Reading a nanobody interface with a phage tail assembly chaperone

The target was a phage tail assembly chaperone from Paracoccaceae, or possibly one domain of it: MFNVVTIPKFTRTVKVQVPDGDSHVEQSFKANFQVLSDDKSEGLNWSDIDGIKAFLREAMISADELVDEKNEPVAFSDEIREGLLSLPYVRVALLKTYTLAQVQESVGN

The starting binder was a nanobody of 113 residues: EVQLVESGGGVVQPGGSLRLSCVASRIIFSLKTMAWYRQTPGNQRDWLATITSDGTTLYADSVKGRFTVSRDNAKNTVYLQMNSLRPEDTALYYCRDLLINYWGQGTLVTVSS

Predicted starting complex, target first:
């Protein structure tokens, strides 16, 4: 039995390679995603960063386990969303995490 | 609009090898997870292999150890190296950006003696 009305939601740990000196350190947060249908993605400009950001803005409804520079918790807000999406290394991590979740849900095709 | 162009297919004998290519345009290829599929007439497309933006690979059991997926981000290209080919590998082969509902024309691989 399949629910044709409910938009599926899922949570994943997003592992981010953050530049640090001459190398990288891994940081992570929990992203709460919703599944976007094909019609939501068909009009996007996939060659443009603004198109990628628009996709991720709609796909990631919220995030948890965020901290500031003093390791104190930061609540998710529209300002925090835009800050995360403005960082190239965060966009890479979000897009990878979302995409792999879709493959795992459709591995039996 | 997105375009994915597969090439490298052909006719080969059992046990032979082929290398398929897929050139992507109008996507930021370096950010994308790409996959290969194949299809025989009257059947749905079967997943074969996936490669993430950072190069992590996954394979279907039917091709593991025989097929290798790789990518060259400078050329916007994903590859499928196919070794030890069998008649059941005869199919139309497609690449895909896993977030985009787009299918190219594919490239035909025929394995026959």
């Amino acid at each position: 039995m399949f629910n044709v009305v409910t938009i599926p939601k899922f949570t994943r740990t997003v592992k981010v390679q953050v530049p640090d000196g001459d190398s990288h350190v891994e940081q992570s947060f929990k992203a709460n995603f919703q599944v976007l249908s094909d019609d939501k993605s068909e009009g996007l400009n996939w060659s443009d960063i603004d198109g990628i950001k628009a996709f991720l803005r709609e796909a990631m409804i919220s995030a948890d386990e965020l901290v500031d520079e003093k390791n104190e918790p930061v609540a998710f807000s529209d300002e925090i969303r835009e800050g995360l999406l403005s960082l190239p290394y965060v966009r890479v991590a979000l897009l990878k995490t979302y995409t792999l979740a879709q493959v795992q849900e459709s591995v039996g095709n | 609009e997105v375009q994915l162009v597969e090439s490298g297919g052909g006719v080969v004998q059992p046990g032979g090898s082929l290398r398929l290519s897929c050139v992507a345009s109008r996507i930021i290829f370096s950010l994308k997870t790409m996959a290969w599929y194949r299809q025989t007439p009257g059947n749905q497309r079967d997943w074969l292999a996936t490669i993430t933006s950072d190069g992590t690979t996954l394979y279907a059991d039917s091709v593991k150890g025989r097929f290798t997926v790789s990518r060259d981000n400078a050329k916007n290209t994903v590859y499928l190296q196919m070794n030890s080919l069998r008649p059941e590998d005869t199919a139309l082969y497609y690449c895909r950006d896993l977030l985009i509902n787009y299918w190219g024309q594919g490239t035909l691989v025929t394995v026959s003696s």

The site was largely helical. The target's Trp46 sat in a loop near the hydrophobic Ile49, Ile52 and Phe55, while another helical stretch presented Val92, Leu95, Lys96, Tyr98 and Thr99. Of the nanobody's three binding loops, CDR1 lay along the Trp46 loop, CDR2 faced Lys96, and CDR3 reached from Asp38 to Val103. Residues are numbered sequentially along each chain, not by an antibody scheme. All structures and binding outcomes here were computed, and none was checked by experiment.

In the first candidate, the L99A change compromised predicted affinity. The binder's Leu99, in CDR3, had nestled among the target's Trp46, Phe55, Leu95, Tyr98 and Thr99, and with alanine no reliable complex emerged. A methyl group was probably too small to fill that hydrophobic space. The starting sequence remained the working design.

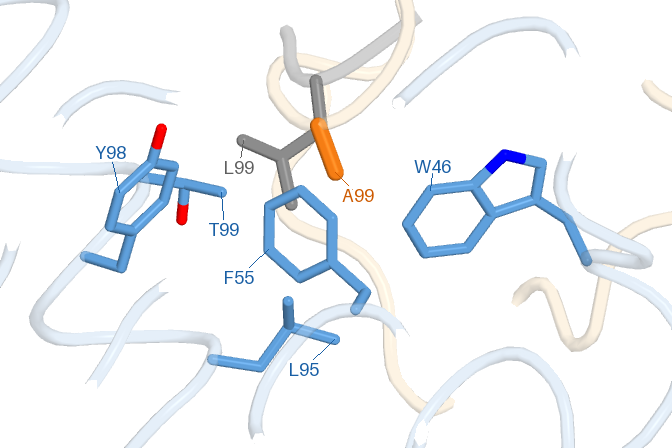
L99A is shown with the old side chain gray, the new one orange, and target Trp46, Phe55, Leu95, Tyr98 and Thr99 blue. In every panel, a dashed line is a polar contact in that particular model; the discussion ignores those that don't recur across predictions.

When I27W/I28L/T52D went into the binder, predicted affinity fell. In CDR1, Ile27 had touched the target's Trp46 and Ile28 had shared a backbone hydrogen bond with it, while Thr52 in CDR2 had met the target's Lys96 and Leu100. The candidate could not be placed with confidence, and no single change could be blamed.

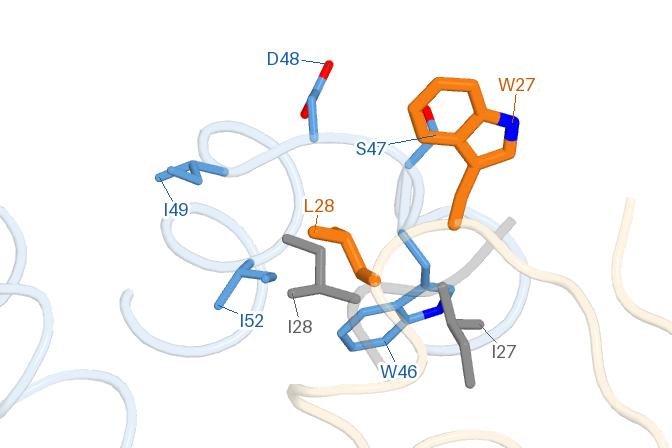
I27W and I28L are shown beside target Trp46, Ser47, Asp48, Ile49 and Ile52.

R26F was modeled next, and it appeared to leave binding about the same. Arginine and phenylalanine alike only grazed the target's Trp46 and Ser47, suggesting that this CDR1 position lay too near the rim to matter much. The working design kept Arg26.

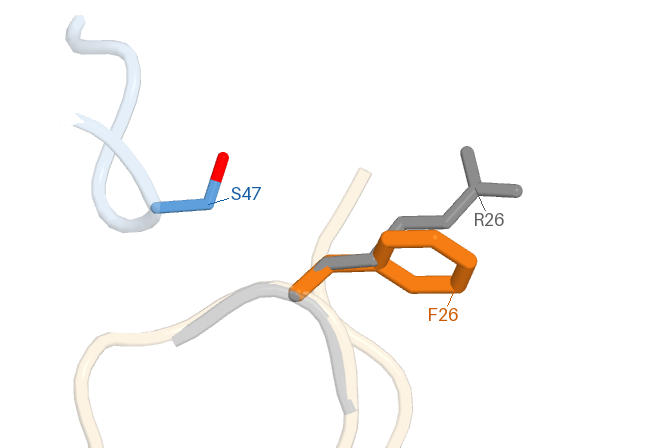
R26F is shown near target Ser47.

The predicted effect of S53H/L99I/I100P on binding was favorable. In CDR2, His53 rested against the target's Val92 and Lys96, which serine had hardly reached. In CDR3, Ile99 kept leucine's partners except the target's Leu95, and Pro100 added the target's Ser41 and Glu42 to its Trp46 contact. Elsewhere, the binder's Ile28 reached the target's Ile52, while its Lys32 and Asp54 lost packing against the target's Trp46 and Lys96, respectively. Broader coverage or a loop stiffened by proline may have helped, but the contributions could not be separated. All three changes entered the working design.

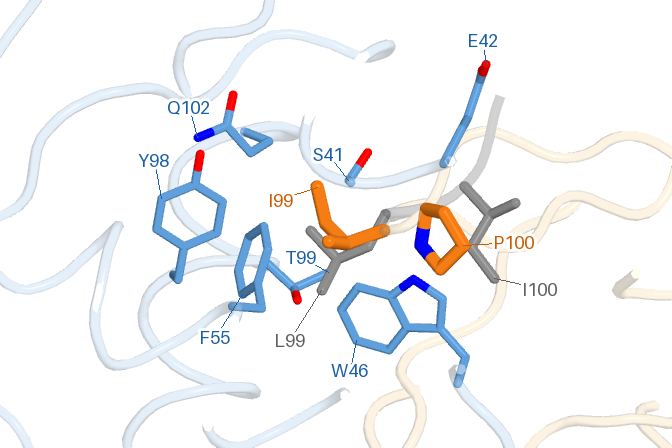
L99I and I100P are shown with target Ser41, Glu42, Trp46, Phe55, Tyr98 and Thr99.

With R26K/D54Y/L58F, the binder was predicted to fall far short of the working design, and it found no convincing placement. Its Arg26 had been peripheral and its Leu58, in CDR2, had no steady partner, but Asp54 had formed a salt bridge with the target's Lys96. Losing that charge pair was a plausible cause, though not isolated here.

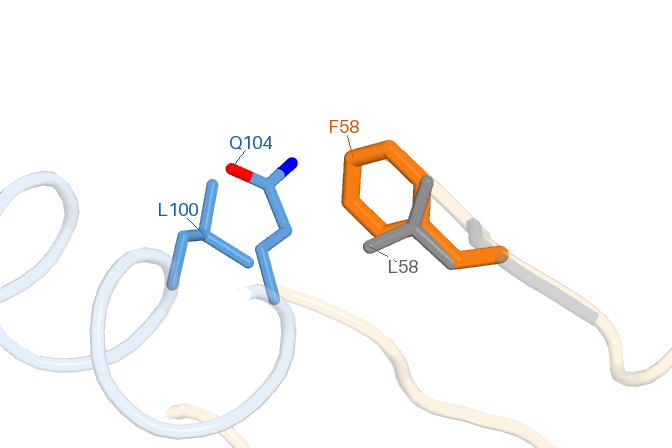
L58F is overlaid on the earlier pose, near target Leu100 and Gln104.

R26T/L31W/P100Y, spanning CDR1 and CDR3, strongly disfavored predicted binding. Beyond the peripheral Arg26, the binder's Leu31 had touched the target's Val92, and its Pro100 had met the target's Ser41, Glu42 and Trp46. Large rings may have crowded these surfaces, but there was no dependable structure to check.

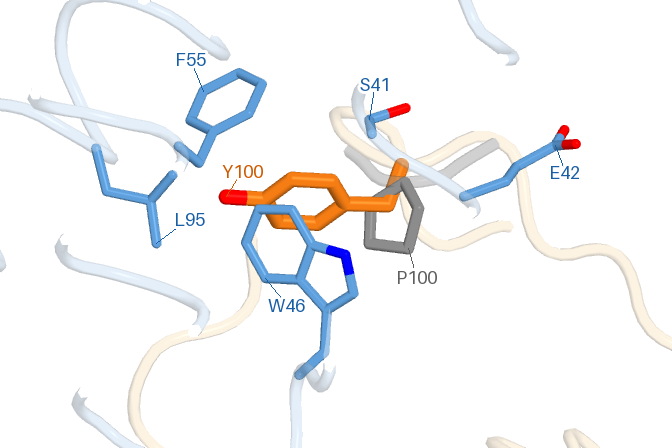
P100Y is overlaid on the earlier pose, with target Ser41, Glu42, Trp46, Phe55 and Leu95.

The I28Y change lowered predicted affinity. Tyrosine preserved the backbone hydrogen bond to the target's Trp46 and the contacts with Ser47, Ile49 and Ile52, but lost Asp48. Compact, branched isoleucine seemingly fitted this surface better than a long polar ring, and it stayed.

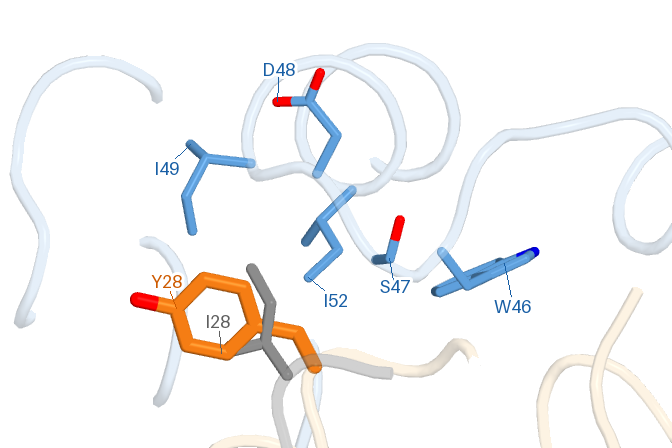
I28Y is shown against target Trp46, Ser47, Asp48, Ile49 and Ile52.

When K32L/H53F/L98R was introduced, predicted affinity dropped sharply and the binder's placement became uncertain. Its Lys32 had brushed the target's Trp46 and Leu95, its His53 had met Val92 and Lys96, and its Leu98 had lain against Thr99 and Val103. A charged arginine might suit that last, uncharged patch poorly, although the other changes could also have contributed.

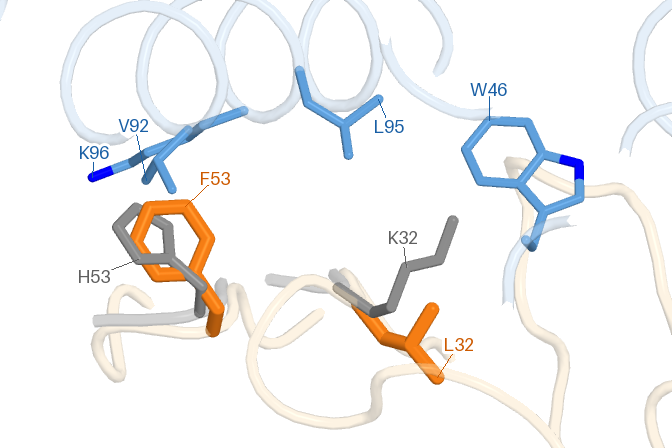
K32L and H53F are shown with target Trp46, Val92, Leu95 and Lys96.

Modeled alone, L31M appeared to enhance binding. Leucine at this CDR1 position had packed only against the target's Val92, whereas methionine also reached Ile52 and Arg91. Its longer, flexible side chain probably bridged the two helical stretches more easily. The binder's framework Trp47 also gained contact with the target's Ser106. Met31 joined the working design.

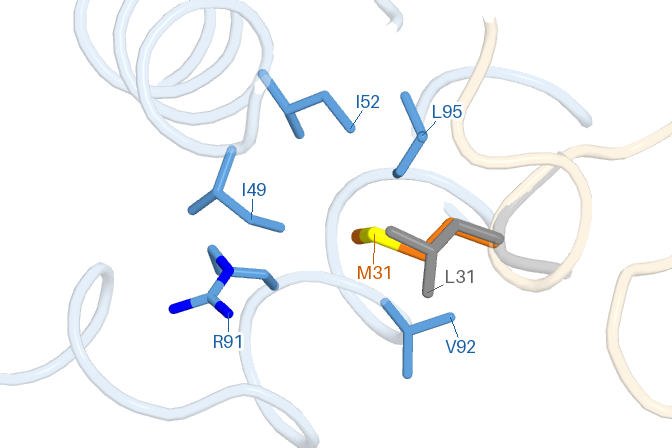
L31M is shown among target Ile49, Ile52, Arg91, Val92 and Leu95.

The effect of I99E on predicted binding was severely detrimental. The binder's Ile99 had been surrounded by the target's Trp46, Phe55, Tyr98, Thr99 and Gln102, and glutamate gave no credible complex. Burying a charge among aromatic rings likely cost hydration without supplying a compensating partner.

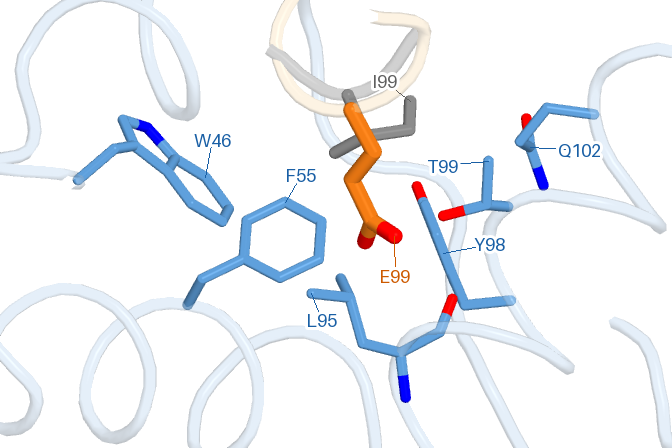
I99E is overlaid on the earlier pose, among target Trp46, Phe55, Tyr98, Thr99 and Gln102.

Carrying D54I, the binder greatly underperformed the working design in the prediction and had no well-defined position. Isoleucine could not replace aspartate's salt bridge to the target's Lys96. As a lone change, it pointed directly to the importance of this CDR2 residue.

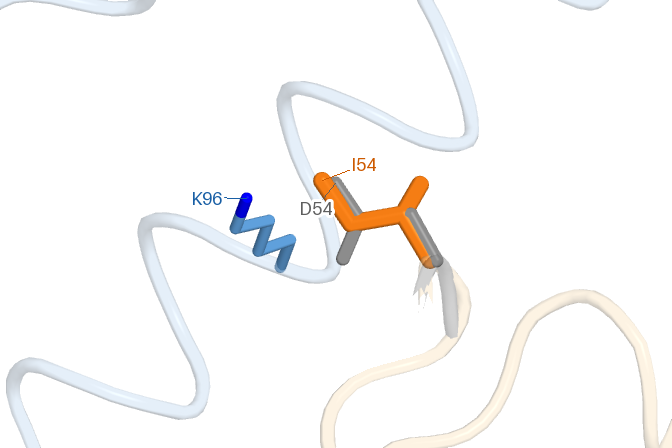
D54I is overlaid on the earlier pose, beside target Lys96.

T52F, also in CDR2, disfavored predicted binding. Phenylalanine touched the target's Lys96 and Leu100 just as threonine had, and the binder's Lys32 even regained packing against the target's Trp46. The contacts did not explain the decline, and Thr52 was retained.

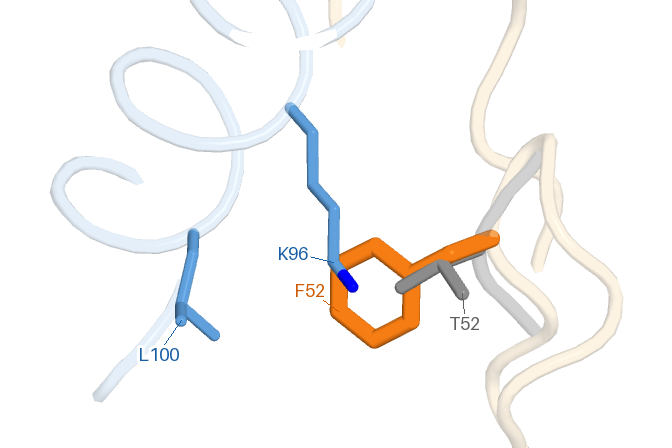
T52F is shown against target Lys96 and Leu100.

The I28T/L98W/I99Y changes badly compromised predicted affinity, leaving no trustworthy complex. They put a smaller, polar residue beside the target's Trp46 loop and bulky rings where CDR3 had met the target's Phe55, Tyr98, Thr99 and Val103. Lost hydrophobic packing, crowding, or both may have been responsible.

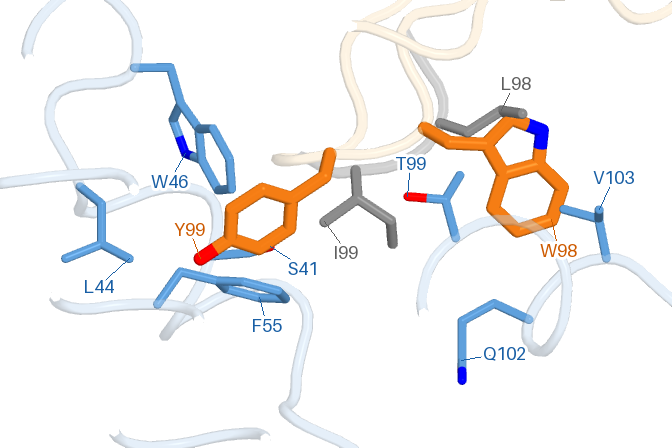
L98W and I99Y are overlaid on the earlier pose, with target Trp46, Phe55, Thr99, Gln102 and Val103.

When the binder received D54G/L98M/I99F, predicted affinity fell steeply, and no clear binding arrangement emerged. Glycine removed the charge that had paired with the target's Lys96, while the CDR3 changes reshaped the side chains facing the target's Phe55, Thr99 and Val103. The missing salt bridge might have sufficed, so this said little about methionine or phenylalanine individually.

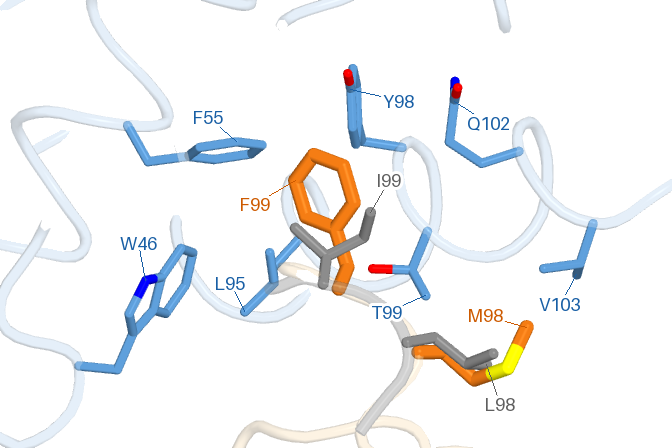
L98M and I99F are overlaid on the earlier pose, with target Trp46, Phe55, Tyr98, Thr99 and Val103.

The next model carried L98Y/P100D/Y102H, which appeared to impair binding greatly. The binder's Leu98 had met the target's Thr99 and Val103, its Pro100 had touched Glu42, and its Tyr102 had hydrogen bonded to the Glu42 backbone. An aspartate near that glutamate may have been repelled, but the candidate's placement was too uncertain to tell.

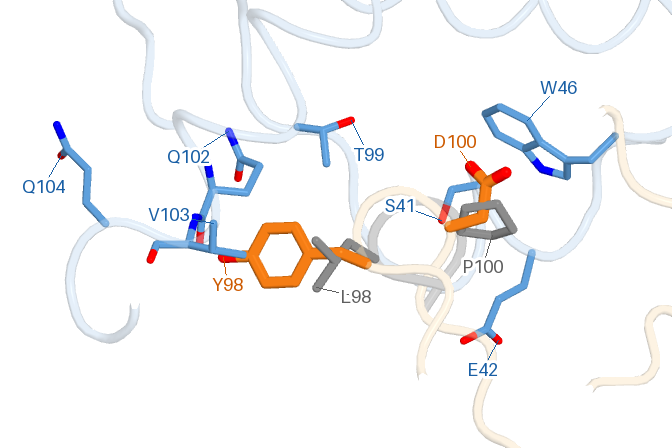
L98Y and P100D are overlaid on the earlier pose, near target Ser41, Glu42, Trp46, Thr99 and Val103.

The predicted effect of K32F was favorable. Lysine had only skimmed the target's Trp46 and Leu95, whereas phenylalanine packed against both and against Ile52. An aromatic ring presumably suited this hydrophobic patch better than a charged chain. The binder's Val2 also gained contact with the target's Trp46, although its Met31, Ile99 and Pro100 lost the target's Arg91, Trp46 and Ser41, respectively. Phe32 was carried into the working design.

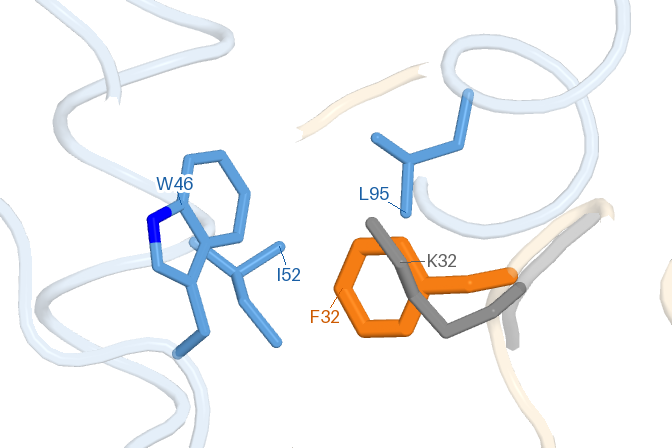
K32F is shown with target Trp46, Ile52 and Leu95.

With H53E, the binder was predicted to underperform the working design. Histidine had lain against the target's Val92 and Lys96, but glutamate kept only Val92, and the binder's Trp47 lost the target's Glu105. No new salt bridge appeared, a reminder that opposite charges need suitable geometry to pair.

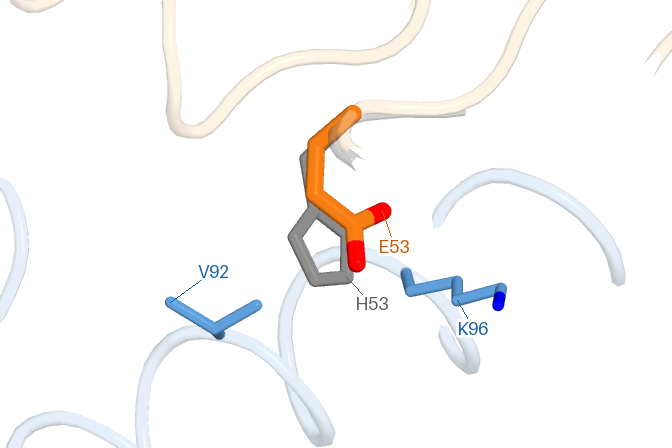
H53E is shown beside target Val92 and Lys96.

D54Q, at the neighboring position, strongly disfavored predicted binding. Glutamine still hydrogen bonded to the target's Lys96, but the salt bridge was gone. The binder's Thr52 also lost that lysine, and its Trp47 lost the target's Ser106. A longer, neutral polar group apparently could not stand in for aspartate.

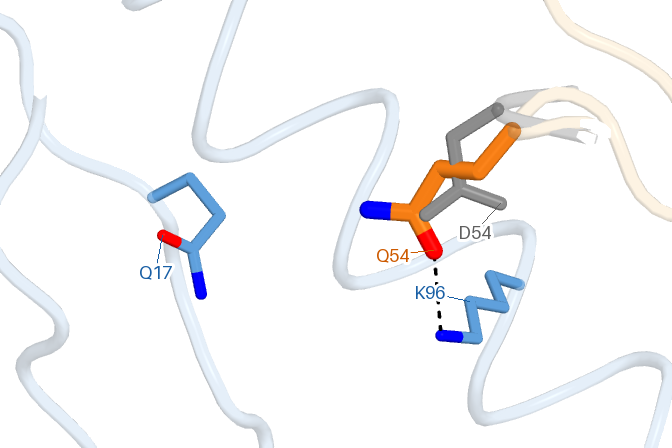
D54Q is shown with target Gln17 and Lys96.

The M31V/L58M/P100K changes severely reduced predicted affinity, and the binder shifted on the target. Its Val31 kept the target's Val92 and Leu95 but missed Ile52, while its Lys100 gave up Trp46 and scarcely reached Asp38. The binder's Met58 and Ile99 picked up the target's Leu100 and Trp46, respectively, but Ile99 lost the target's Tyr98 and framework Trp47 lost Glu105 and Ser106. Shortening position 31 and removing the proline were both plausible causes.

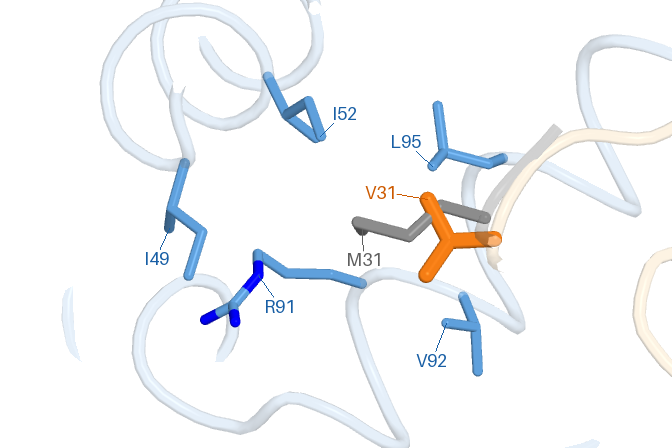
M31V is shown among target Ile49, Ile52, Arg91, Val92 and Leu95.

The best design overall carried L31M/K32F/S53H/L99I/I100P, had a confidently modeled interface, and was predicted to bind far better than the start: EVQLVESGGGVVQPGGSLRLSCVASRIIFSMFTMAWYRQTPGNQRDWLATITHDGTTLYADSVKGRFTVSRDNAKNTVYLQMNSLRPEDTALYYCRDLIPNYWGQGTLVTVSS

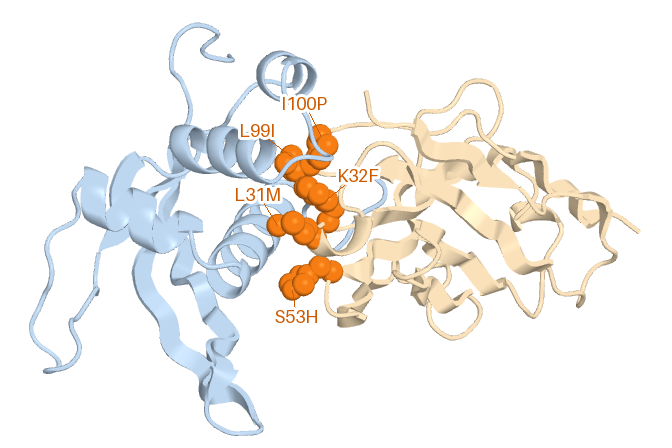
The final complex is shown with the target pale blue, the binder pale orange, and the side chains of L31M/K32F/S53H/L99I/I100P as orange spheres.

Against this target, the predictions favored well-fitted hydrophobic packing together with a specific charge pair. In CDR1, they preferred Ile28 along the target's Trp46 loop, flexible Met31 across the target's Ile52, Val92 and Leu95, and aromatic Phe32 against its Trp46, Ile52 and Leu95. In CDR2, they favored Asp54 paired with the target's Lys96, alongside His53 and a small Thr52. In CDR3, they favored aliphatic side chains at 98 and 99, facing the target's Phe55, Tyr98, Thr99 and Val103, followed by Pro100, although His53, Ile99 and Pro100 were gained only as a group.

The predictions argued most strongly against replacing the binder's Asp54 or putting an acid at 99. They also disfavored alanine at 99, glutamate at 53, and large rings at 28 or 52. Added size seemed to help where a side chain could reach hydrophobic surface left uncovered, as at 32, and made little difference at the rim, as at 26.